# Side-chain swaps in an antibody Fv against an Escallonia pectinesterase inhibitor domain

This site asks a binder to cover a largely helical surface rich in carboxylates and hydroxyls, interspersed with arginines and a few nonpolar side chains. Burying such polar groups strips them of water, a cost that usually has to be repaid with well-placed partners. The target is a pectinesterase inhibitor domain-containing protein from Escallonia, possibly one domain of it, and the binder is an antibody Fv. All structures and effects on binding come from a structure prediction model, so they are presumably reasonable estimates but are not measurements.

Target sequence: MYVVGTATSAVPTTFIEGSCKVTRFPAVCVQSLSAQATAIGRDPQKLAQTSLFVSLARAKSTKLFMLQLAKLRGLRANEHAALKDCLDNMDDGVDRLRQSVREFEELVKAQGEDILWHKSNIATWVSSAMDSEETCKDGLNQPALDGKMKNSITTRIEDATKVTSNALAFLNTL

Starting Fv: VH: EVQLVESGGGLVQPGGSLRLSCAASGFDFSDSSMTWVRQAPGKGLEWVSVIKYYGFINYADSVKGRFTISRHNSKNTLFLQMNSLRAEDTAVYYCARKEGRIGLAVWGQGTTVTVSS VL: DIQMTQSPSSLSASVGDRVTITCRASQSVKNKLNWYQQKPGKAPKLLIFAASKLFTGAPSRFSGSGSGTDFTLTISSLQPEDFATYYCQQYYGGMPWTFGQGTKLEIK

Co-folded model of the target and the binder:
């Protein structure tokens, strides 16, 4: 008998890797959660909660990046307008994800039928946050905006959306 | 060309069941979020249900527990299973594709459901 | 749920008239509001999205304005093909998306 491809120091990561296989974005899933492996352990509820918190952090980081871009001199009027629209949508998305995180704290305390009610609220608000992120991205999809600003924002929004999609997938399995 | 075609409407008695289909073509169905919207005779539009491309599903309160939205991505088909039908469910049922910031830009022609004794 | 109330419920007008239809939300929907046109026996058509942006292929005589709770659809010079029912629809906060009750525009 021999041990193949297993290491005892990788046990917390093994649960994350296995769980991420069912998500739409497995590579992003593993990359986004690996630093939290000890806190997650093998607990599906902690996995879902942590993934939602990571989603909020990525959305906040994206919004902050866009606020910094909005302060640059030399933006054309159409670039400034598109960035402002995108910021408004990202702000809505961040608010919904923050609301979702707070509701998850109530979910972990809940029993019986209340679990389904909290879970439904969280799923609805996460879906709304994803709509806001996608709306921001779609608003940048104009040939007149082609360039480094559009590309850098789009890349960050896509990453945030993928992390958020994975969080919703974990919520659905609870 | 983008197209949505509903089918499966008909006459059904109260308490009965009916399954609507929506055949999609001309776009990547598996990456699309889809909705059902209904319109009672002489009345306005009422959102019924949504299934997002990432698996989120929701329903209007008026149909929750009685209707089930589903999809078969390899067949490019959206479904609405309607159980415990009531007279107030009488309507034309439209399927529509949700598009990012644009909303409901693509609609089918509708299929008529009549719930009557 | 966010309720949407349109005014007026019906309106009679002549070809060439300037027409306005209003939509009020029960709470702020920011700019997350669409306008649809529906002719009898047909599916709705999107005219305006994001409160004020003209959808591709919609005639330039249609315009939308407003934000927050109060929105207006304007037809600058009414054409024969514009006699229809018009709906506003909010999509703020995800679900549920709600429609106004509609405004029927008829030939005087």
């Amino acid at each position: 008998m021999y041990v193949v491809g297993t290491a005892t120091s990788a046990v917390p990561t093994t649960f994350i890797e296995g769980s991420c296989k069912v998500t739409r974005f497995p590579a992003v899933c593993v990359q986004s959660l690996s630093a939290q492996a000890t806190a997650i352990g093998r607990d599906p509820q902690k996995l879902a909660q942590t993934s939602l918190f990571v989603s909020l952090a990525r959305a906040k980081s994206t919004k902050l990046f866009m606020l910094q871009l909005a302060k640059l001199r030399g933006l054309r009027a159409n670039e400034h307008a598109a960035l402002k629209d995108c910021l408004d949508n990202m702000d809505d998305g961040v608010d919904r994800l923050r609301q979702s995180v707070r509701e998850f704290e109530e979910l972990v305390k809940a029993q019986g039928e209340d679990i389904l009610w909290h879970k439904s609220n969280i799923a609805t608000w996460v879906s709304s946050a994803m709509d806001s992120e996608e709306t921001c991205k779609d608003g940048l999809n104009q040939p007149a905006l082609d360039g480094k600003m559009k590309n850098s924002i789009t890349t960050r929004i896509e990453d945030a959306t993928k992390v958020t999609s994975n969080a919703l997938a974990f919520l659905n399995t609870l | 060309e983008v197209q949505l075609v509903e089918s499966g409407g008909g006459l059904v008695q109260p308490g009965g069941s009916l399954r609507l289909s929506c055949a999609a073509s001309g776009f990547d169905f598996s990456d699309s979020s889809m909705t059902w919207v209904r319109q009672a005779p002489g009345k306005g539009l009422e959102w019924v249900s949504v299934i997002k491309y990432y698996g989120f599903i929701n329903y209007a309160d008026s149909v929750k527990g009685r209707f089930t939205i589903s999809r078969h991505n390899s067949k490019n088909t959206l479904f609405l299973q309607m159980n415990s039908l009531r007279a107030e469910d009488t309507a034309v049922y439209y399927c529509a594709r949700k598009e990012g910031r644009i909303g409901l830009a693509v609609w089918g022609q509708g299929t008529t459901v009549t719930v009557s004794s | 749920d966010i309720q949407m109330t349109q005014s007026p419920s019906s309106l009679s007008a002549s070809v060439g008239d300037r027409v306005t239809i209003t939509c009020r939300a029960s709470q702020s929907v920011k700019n997350k509001l669409n306008w649809y046109q529906q002719k009898p026996g047909k599916a709705p058509k999107l005219l305006i999205f994001a409160a004020s942006k003209l959808f591709t292929g919609a005639p330039s005589r249609f315009s939308g304005s407003g934000s927050g709770t109060d929105f207006t659809l304007t037809i600058s010079s009414l054409q024969p093909e514009d006699f229809a029912t018009y709906y506003c629809q909010q999509y703020y906060g995800g679900m549920p998306w709600t429609f106004g009750q509609g405004t029927k525009l008829e030939i005087k």

Numbering is sequential along each chain. Binder residues are marked heavy or light, and each mutant is compared with the template, the best design up to that point.

## Heavy Phe56Ile

Heavy Phe56Ile is predicted to be severely damaging. In the template, this CDR-H2 ring lies against target Ala123, Thr124 and Ser127, whereas the mutant cannot be placed on the target with confidence. A shorter, branched side chain probably covers these small helical residues less well than a flat ring. The starting design remains the template.

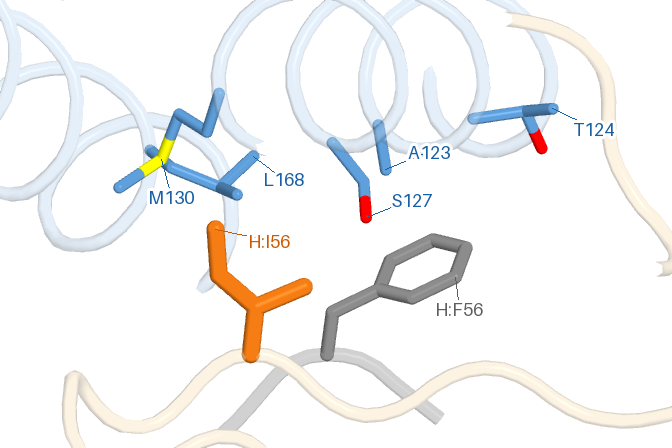
Heavy Phe56Ile is shown near target Ala123, Thr124 and Ser127, with the old side chain gray, the new one orange and target residues blue. In every panel, a dashed line is a polar contact in that particular model; the discussion ignores those that don't recur across predictions.

## Heavy Tyr53Gly, light Tyr92Lys and light Met95Ile

With heavy Tyr53Gly, light Tyr92Lys and light Met95Ile, predicted binding is greatly reduced. Heavy Tyr53 in CDR-H2 packs against target Arg24 and Glu134 and hydrogen-bonds to the latter, while glycine only grazes Arg24. The light-chain positions, both in CDR-L3, make marginal contact before and after. Light Lys30 gains a salt bridge to target Asp88, but the missing heavy-chain ring plausibly outweighs it. None of the swaps is kept.

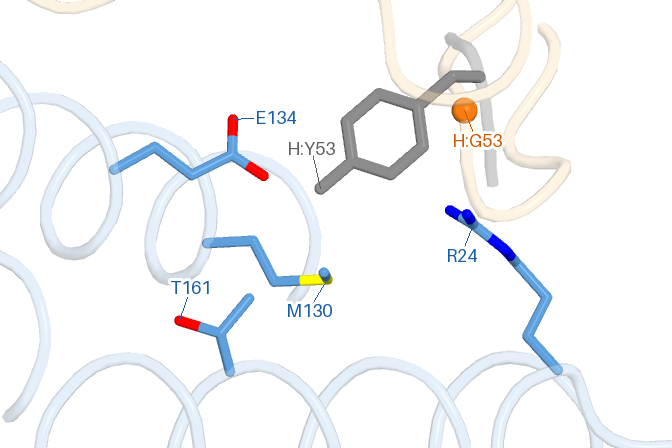
Heavy Tyr53Gly is shown with target Arg24, Met130, Glu134 and Thr161.

## Light Tyr92Asn

The light Tyr92Asn mutant is predicted to bind more weakly. The tyrosine only brushes target Asp92, and asparagine finds no stable partner. The cost may be indirect, since light Lys32 in CDR-L1 loses its hydrogen bond to target Asn89. The template stands.

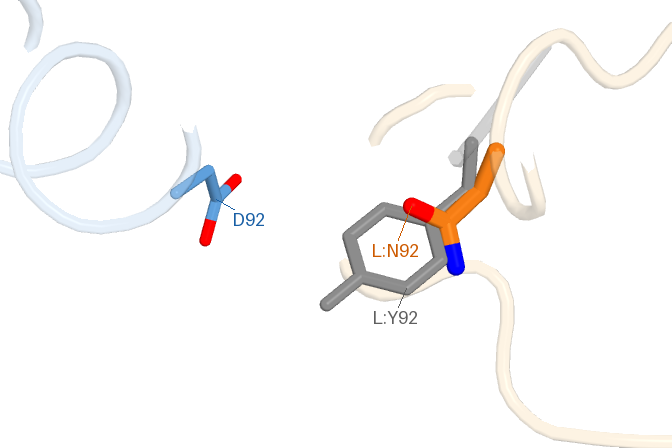
Light Tyr92Asn is shown beside target Asp92.

## Heavy Tyr54Thr, heavy Arg101Ala and light Lys32Arg

The combination of heavy Tyr54Thr, heavy Arg101Ala and light Lys32Arg is disfavored by the calculation. Heavy Tyr54 in CDR-H2 hydrogen-bonds to target Ser127 and rests on Met130 and Leu168, of which threonine retains only Met130. In CDR-H3, heavy Ala101 still packs against target Thr135 but trades packing on Asp138 for a backbone hydrogen bond. Light Arg32 keeps the bond to target Asn89, packs against it and adds a salt bridge to Asp92. These gains apparently fail to offset the shortened heavy-chain side chains, and the set is dropped.

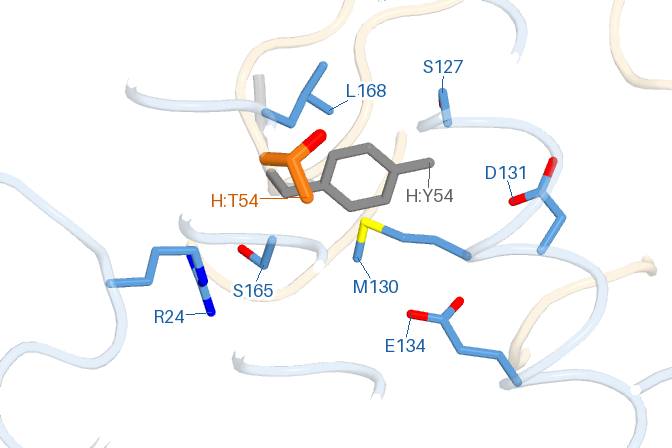
Heavy Tyr54Thr is shown with target residues including Ser127, Met130 and Leu168.

## Heavy Ser30Thr, heavy Phe56Leu and light Gly93Leu

Together, heavy Ser30Thr, heavy Phe56Leu and light Gly93Leu are predicted to be very harmful. In the template, heavy Ser30 in CDR-H1 skims target Arg24, and the backbone of light Gly93 in CDR-L3 hydrogen-bonds to target Ser128. The mutant has no reliable binding geometry and is discarded. Its resemblance to heavy Phe56Ile suggests that the lost ring matters, although the other swaps may contribute.

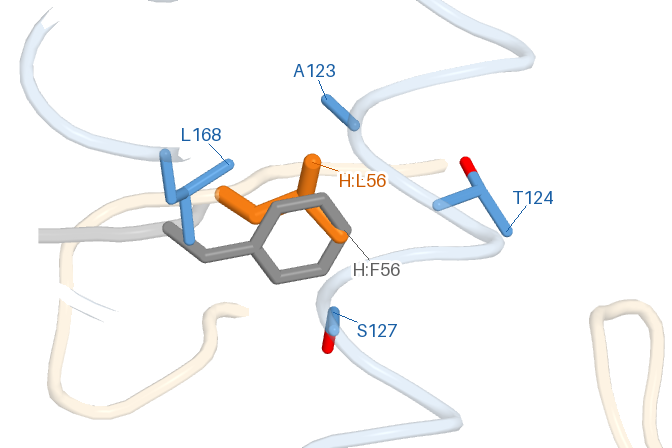
Heavy Phe56Leu is shown with target Ala123, Thr124, Ser127 and Leu168.

## Light Tyr92Lys, Gly93His and Met95Pro

With light Tyr92Lys, Gly93His and Met95Pro, predicted binding is improved. Light His93 gives up the backbone bond to target Ser128, but hydrogen-bonds to Asn89 and packs against Asp131, Ser132 and Thr135. Light Lys92 and Pro95 have no lasting contacts, where their predecessors had only faint ones. Light Lys30 gains a salt bridge to target Asp88 and loses its packing on Asp92, while heavy Lys98 loses its salt bridge to target Asp131.

An imidazole offers both a packing face and hydrogen-bonding nitrogens, which should suit this polar patch, but its contribution is not isolated. All three swaps enter the template.

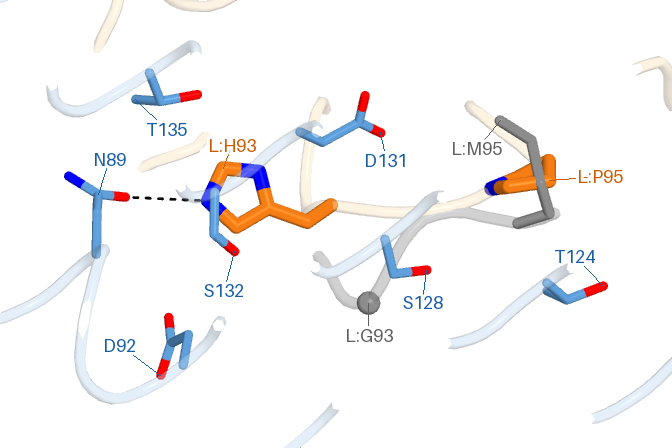
Light Gly93His and Met95Pro are shown with target residues including Asn89, Thr124, Asp131, Ser132 and Thr135.

## Heavy Tyr54Phe and Arg101Trp

The heavy Tyr54Phe and Arg101Trp mutant is predicted to bind much more weakly. Heavy Phe54 packs against target Ser127, Met130 and Leu168 but has no hydroxyl to bond with Ser127. Heavy Trp101 lies on target Thr135, whereas the template's arginine reaches Asp138 and Gly139. Either the lost hydrogen bond or the bulky indole could be responsible, and neither swap is retained.

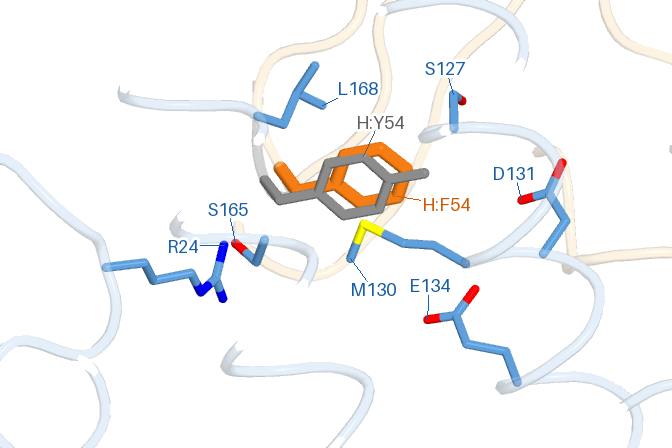
Heavy Tyr54Phe is shown with target residues including Ser127, Met130 and Leu168.

## Heavy Lys52Ser, heavy Tyr54Leu and light His93Asn

Heavy Lys52Ser, heavy Tyr54Leu and light His93Asn are strongly disfavored by the calculation. Heavy Lys52 in CDR-H2 normally hydrogen-bonds to target Ser127 and pairs with Asp131. Serine is short and uncharged, leucine lacks the tyrosine hydroxyl, and asparagine offers less surface than histidine. The model settles on no trustworthy complex, so these possible causes cannot be separated. The template is unchanged.

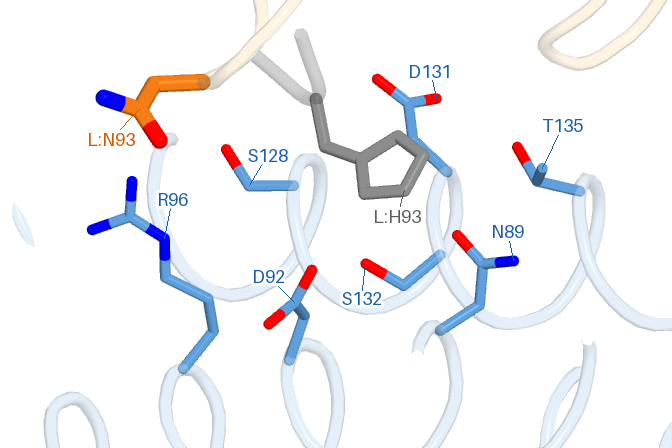
Light His93Asn, with the mutant laid onto the earlier design's pose, is shown near target residues including Asn89, Asp131, Ser132 and Thr135.

## Heavy Gly100Ala and light Trp97Ile

Heavy Gly100Ala with light Trp97Ile is predicted to be advantageous. In CDR-H3, heavy Ala100 preserves the glycine's backbone hydrogen bond to target Thr135 and adds packing against Asp131. In CDR-L3, light Trp97 only grazes that aspartate, and isoleucine makes no steady contact. The added methyl may fill a small gap or stiffen the loop, though removing the indole could also help. Both swaps are carried forward.

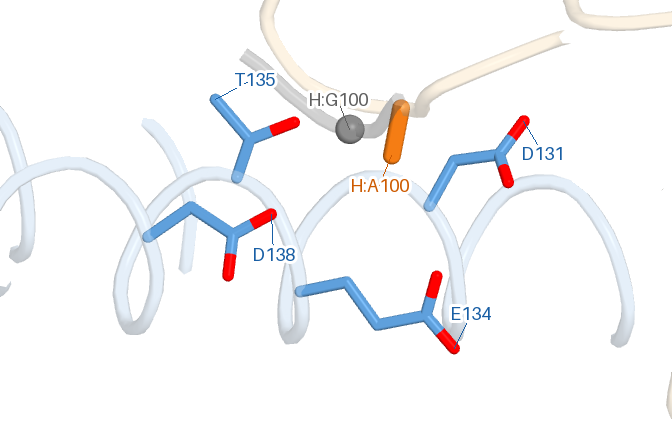
Heavy Gly100Ala is shown with target Asp131, Glu134, Thr135 and Asp138.

## Heavy Tyr54Arg, heavy Phe56Gly and light Lys92Arg

For heavy Tyr54Arg, heavy Phe56Gly and light Lys92Arg, predicted binding is sharply reduced. The Fv shifts on the target. Heavy Arg54 keeps the packing on target Met130 and Leu168 and trades the Ser127 bond for a salt bridge to Asp131 and a backbone bond to Asn172. Heavy Gly56 scarcely reaches the patch that phenylalanine covered. Light Arg92 pairs with target Asp92 and Asp95 and makes a backbone bond to Arg96, but like the lysine it sits near that residue's positive charge.

Heavy Lys52 moves its hydrogen bond from target Ser127 to Ser128, and heavy Ile57 gains a backbone bond to target Ser120. Heavy Asp31 and Tyr53, however, lose their bonds to target Arg24. New ion pairs seem a poor exchange for the original CDR-H2 fit, and the mutant is set aside.

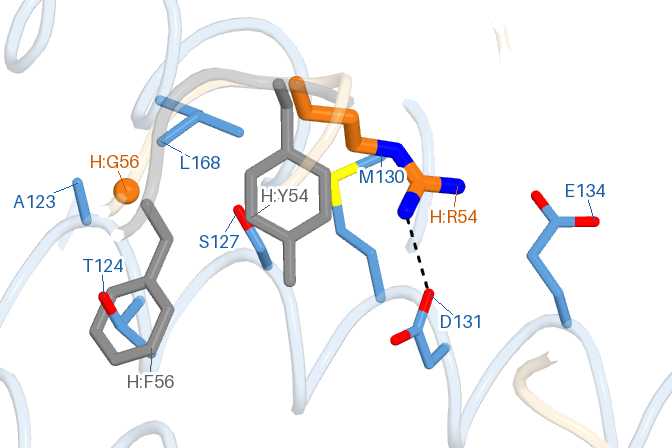
Heavy Tyr54Arg and Phe56Gly, with the old binder laid onto the new pose, are shown near target residues including Ala123, Thr124, Met130, Asp131 and Leu168.

## Light Leu33Val

Light Leu33Val leaves predicted binding essentially unchanged. Neither side chain at this CDR-L1 position holds a contact with the target. Light His93 picks up packing against target Arg96 without evident benefit, and the template keeps leucine.

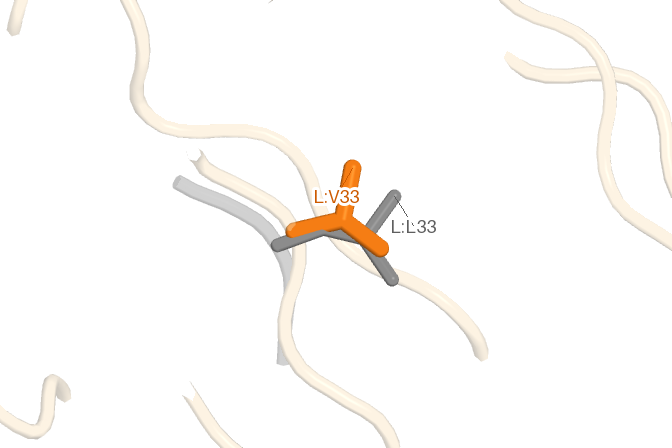
Light Leu33Val is shown with no target residue close enough to be drawn.

## Heavy Lys52Tyr, Ala100Lys and Arg101Tyr

Combining heavy Lys52Tyr, Ala100Lys and Arg101Tyr is predicted to be highly damaging. The mutant has no dependable pose, so its contacts cannot be compared with the template's. Tyrosine at heavy 52 cannot form the salt bridge to target Asp131, and lysine may overcrowd the space that heavy Ala100 occupies. Heavy Arg101, which lies along target Thr135, Asp138 and Gly139, is replaced as well. No swap is adopted.

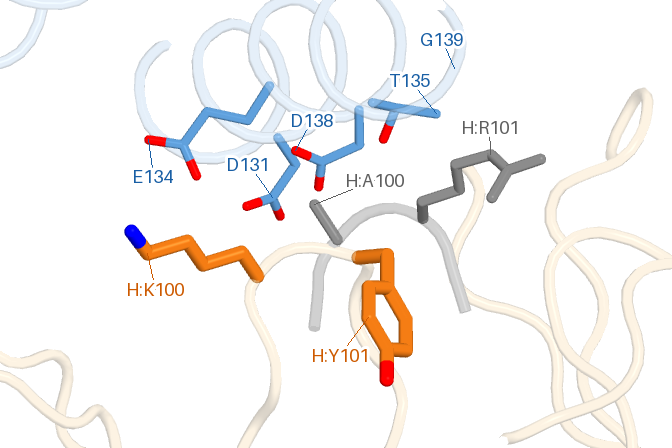
Heavy Arg101Tyr and Ala100Lys are shown with target Asp131, Glu134, Thr135, Asp138 and Gly139.

## Heavy Tyr53Ala, heavy Tyr54Phe and light Asn31Arg

The mutant with heavy Tyr53Ala, heavy Tyr54Phe and light Asn31Arg is predicted to bind far more weakly. Heavy Ala53 loses the tyrosine's packing and hydrogen bonds with target Arg24 and Glu134. Heavy Phe54 keeps target Met130 but exchanges Ser127 and Leu168 for packing on Arg24 and a backbone bond to Asn172. Heavy Arg101 also slips off target Gly139. Light position 31 in CDR-L1 has no steady contact in either form, so the tyrosine losses are the likelier cause. The template stays.

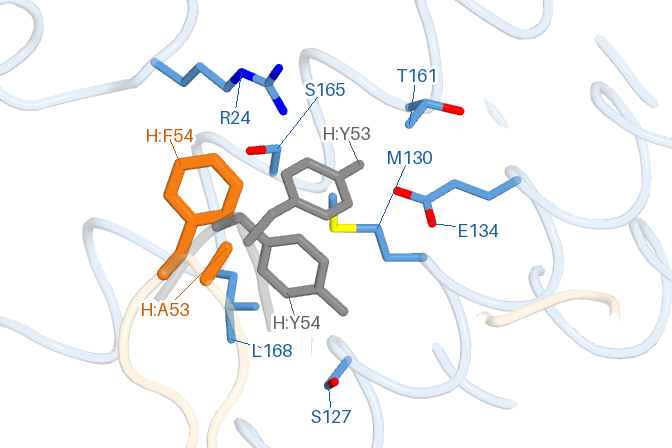
Heavy Tyr54Phe and Tyr53Ala are shown with target residues including Arg24, Ser127, Met130, Glu134 and Leu168.

## Heavy Arg101Tyr

On its own, heavy Arg101Tyr is predicted to be tolerated, with no clear gain or loss. Tyrosine covers the same target residues as arginine, Thr135, Asp138 and Gly139, and heavy Ala100 gains packing against target Glu134. Coverage therefore seems to matter more than charge here. The result also points to heavy Lys52Tyr or Ala100Lys as the problem in the earlier triple mutant. Arginine is retained.

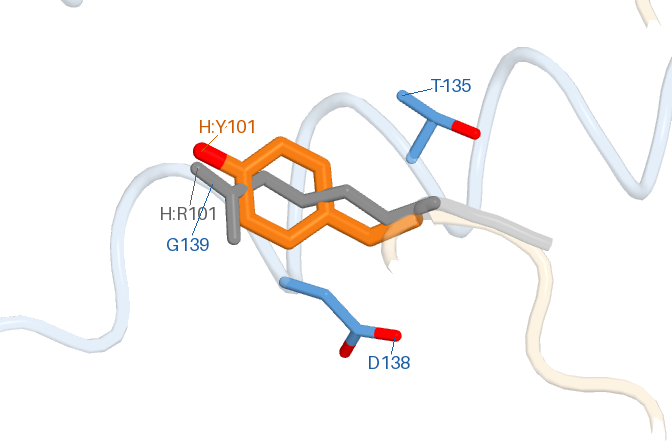
Heavy Arg101Tyr is shown with target Thr135, Asp138 and Gly139.

## Heavy Lys98Arg

Heavy Lys98Arg is predicted to be helpful. By this stage the CDR-H3 lysine again forms a salt bridge to target Asp131, and arginine preserves it. Light His93 also gains a backbone hydrogen bond to target Ser128. The longer side chain and planar guanidinium may meet the carboxylate with better geometry. The swap joins the template.

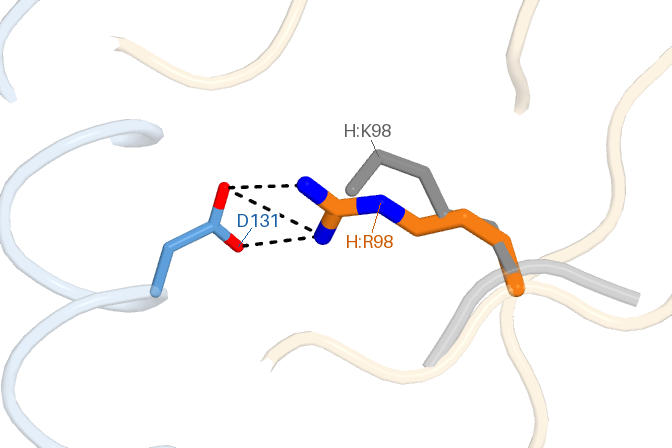
Heavy Lys98Arg is shown with target Asp131.

## The resulting Fv

The last template is the best design overall. It carries heavy Lys98Arg and Gly100Ala and light Tyr92Lys, Gly93His, Met95Pro and Trp97Ile. It is predicted to bind much more tightly than the starting Fv, and its interface is modelled with confidence.

Final Fv: VH: EVQLVESGGGLVQPGGSLRLSCAASGFDFSDSSMTWVRQAPGKGLEWVSVIKYYGFINYADSVKGRFTISRHNSKNTLFLQMNSLRAEDTAVYYCARREARIGLAVWGQGTTVTVSS VL: DIQMTQSPSSLSASVGDRVTITCRASQSVKNKLNWYQQKPGKAPKLLIFAASKLFTGAPSRFSGSGSGTDFTLTISSLQPEDFATYYCQQYKHGPPITFGQGTKLEIK

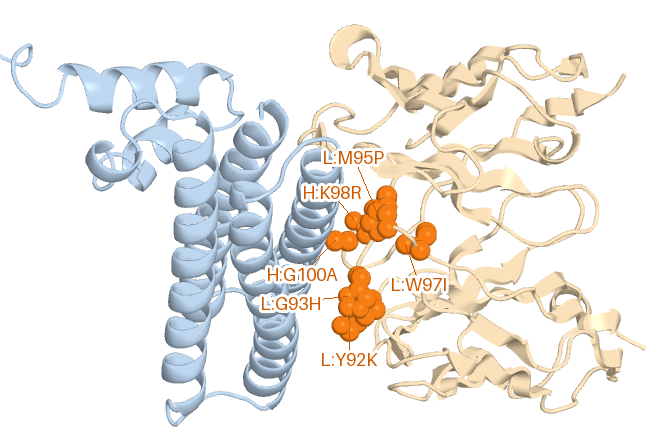
The final complex is shown with the target pale blue, the binder pale orange and the side chains that differ from the start as orange spheres.

## What the target wants from a binder

The predictions favor an aromatic CDR-H2, with heavy Tyr53 against target Arg24 and Glu134, heavy Tyr54 on Ser127, Met130 and Leu168, and heavy Phe56 over Ala123, Thr124 and Ser127. They also favor positive charge around target Asp131, supplied by heavy Lys52 and Arg98, with a small heavy Ala100 alongside. Heavy position 101 accepts arginine or tyrosine across target Thr135, Asp138 and Gly139.

Polar partners complete the modelled interface. Heavy Asp31 pairs with target Arg24, light Lys30 with target Asp92, and light Lys32 hydrogen-bonds to target Asn89. Light His93 ends up bonding to target Arg96 and, through its backbone, to Ser128.

The calculations argue against replacing the CDR-H2 rings, dropping the heavy Tyr54 hydroxyl or removing the heavy Lys52 charge. Among these positions only heavy Phe56 is tested alone, so the others rest on combined swaps. Asparagine at light 92 is also disfavored, and extra salt bridges do not rescue predicted binding in the mutants that give up aromatic packing.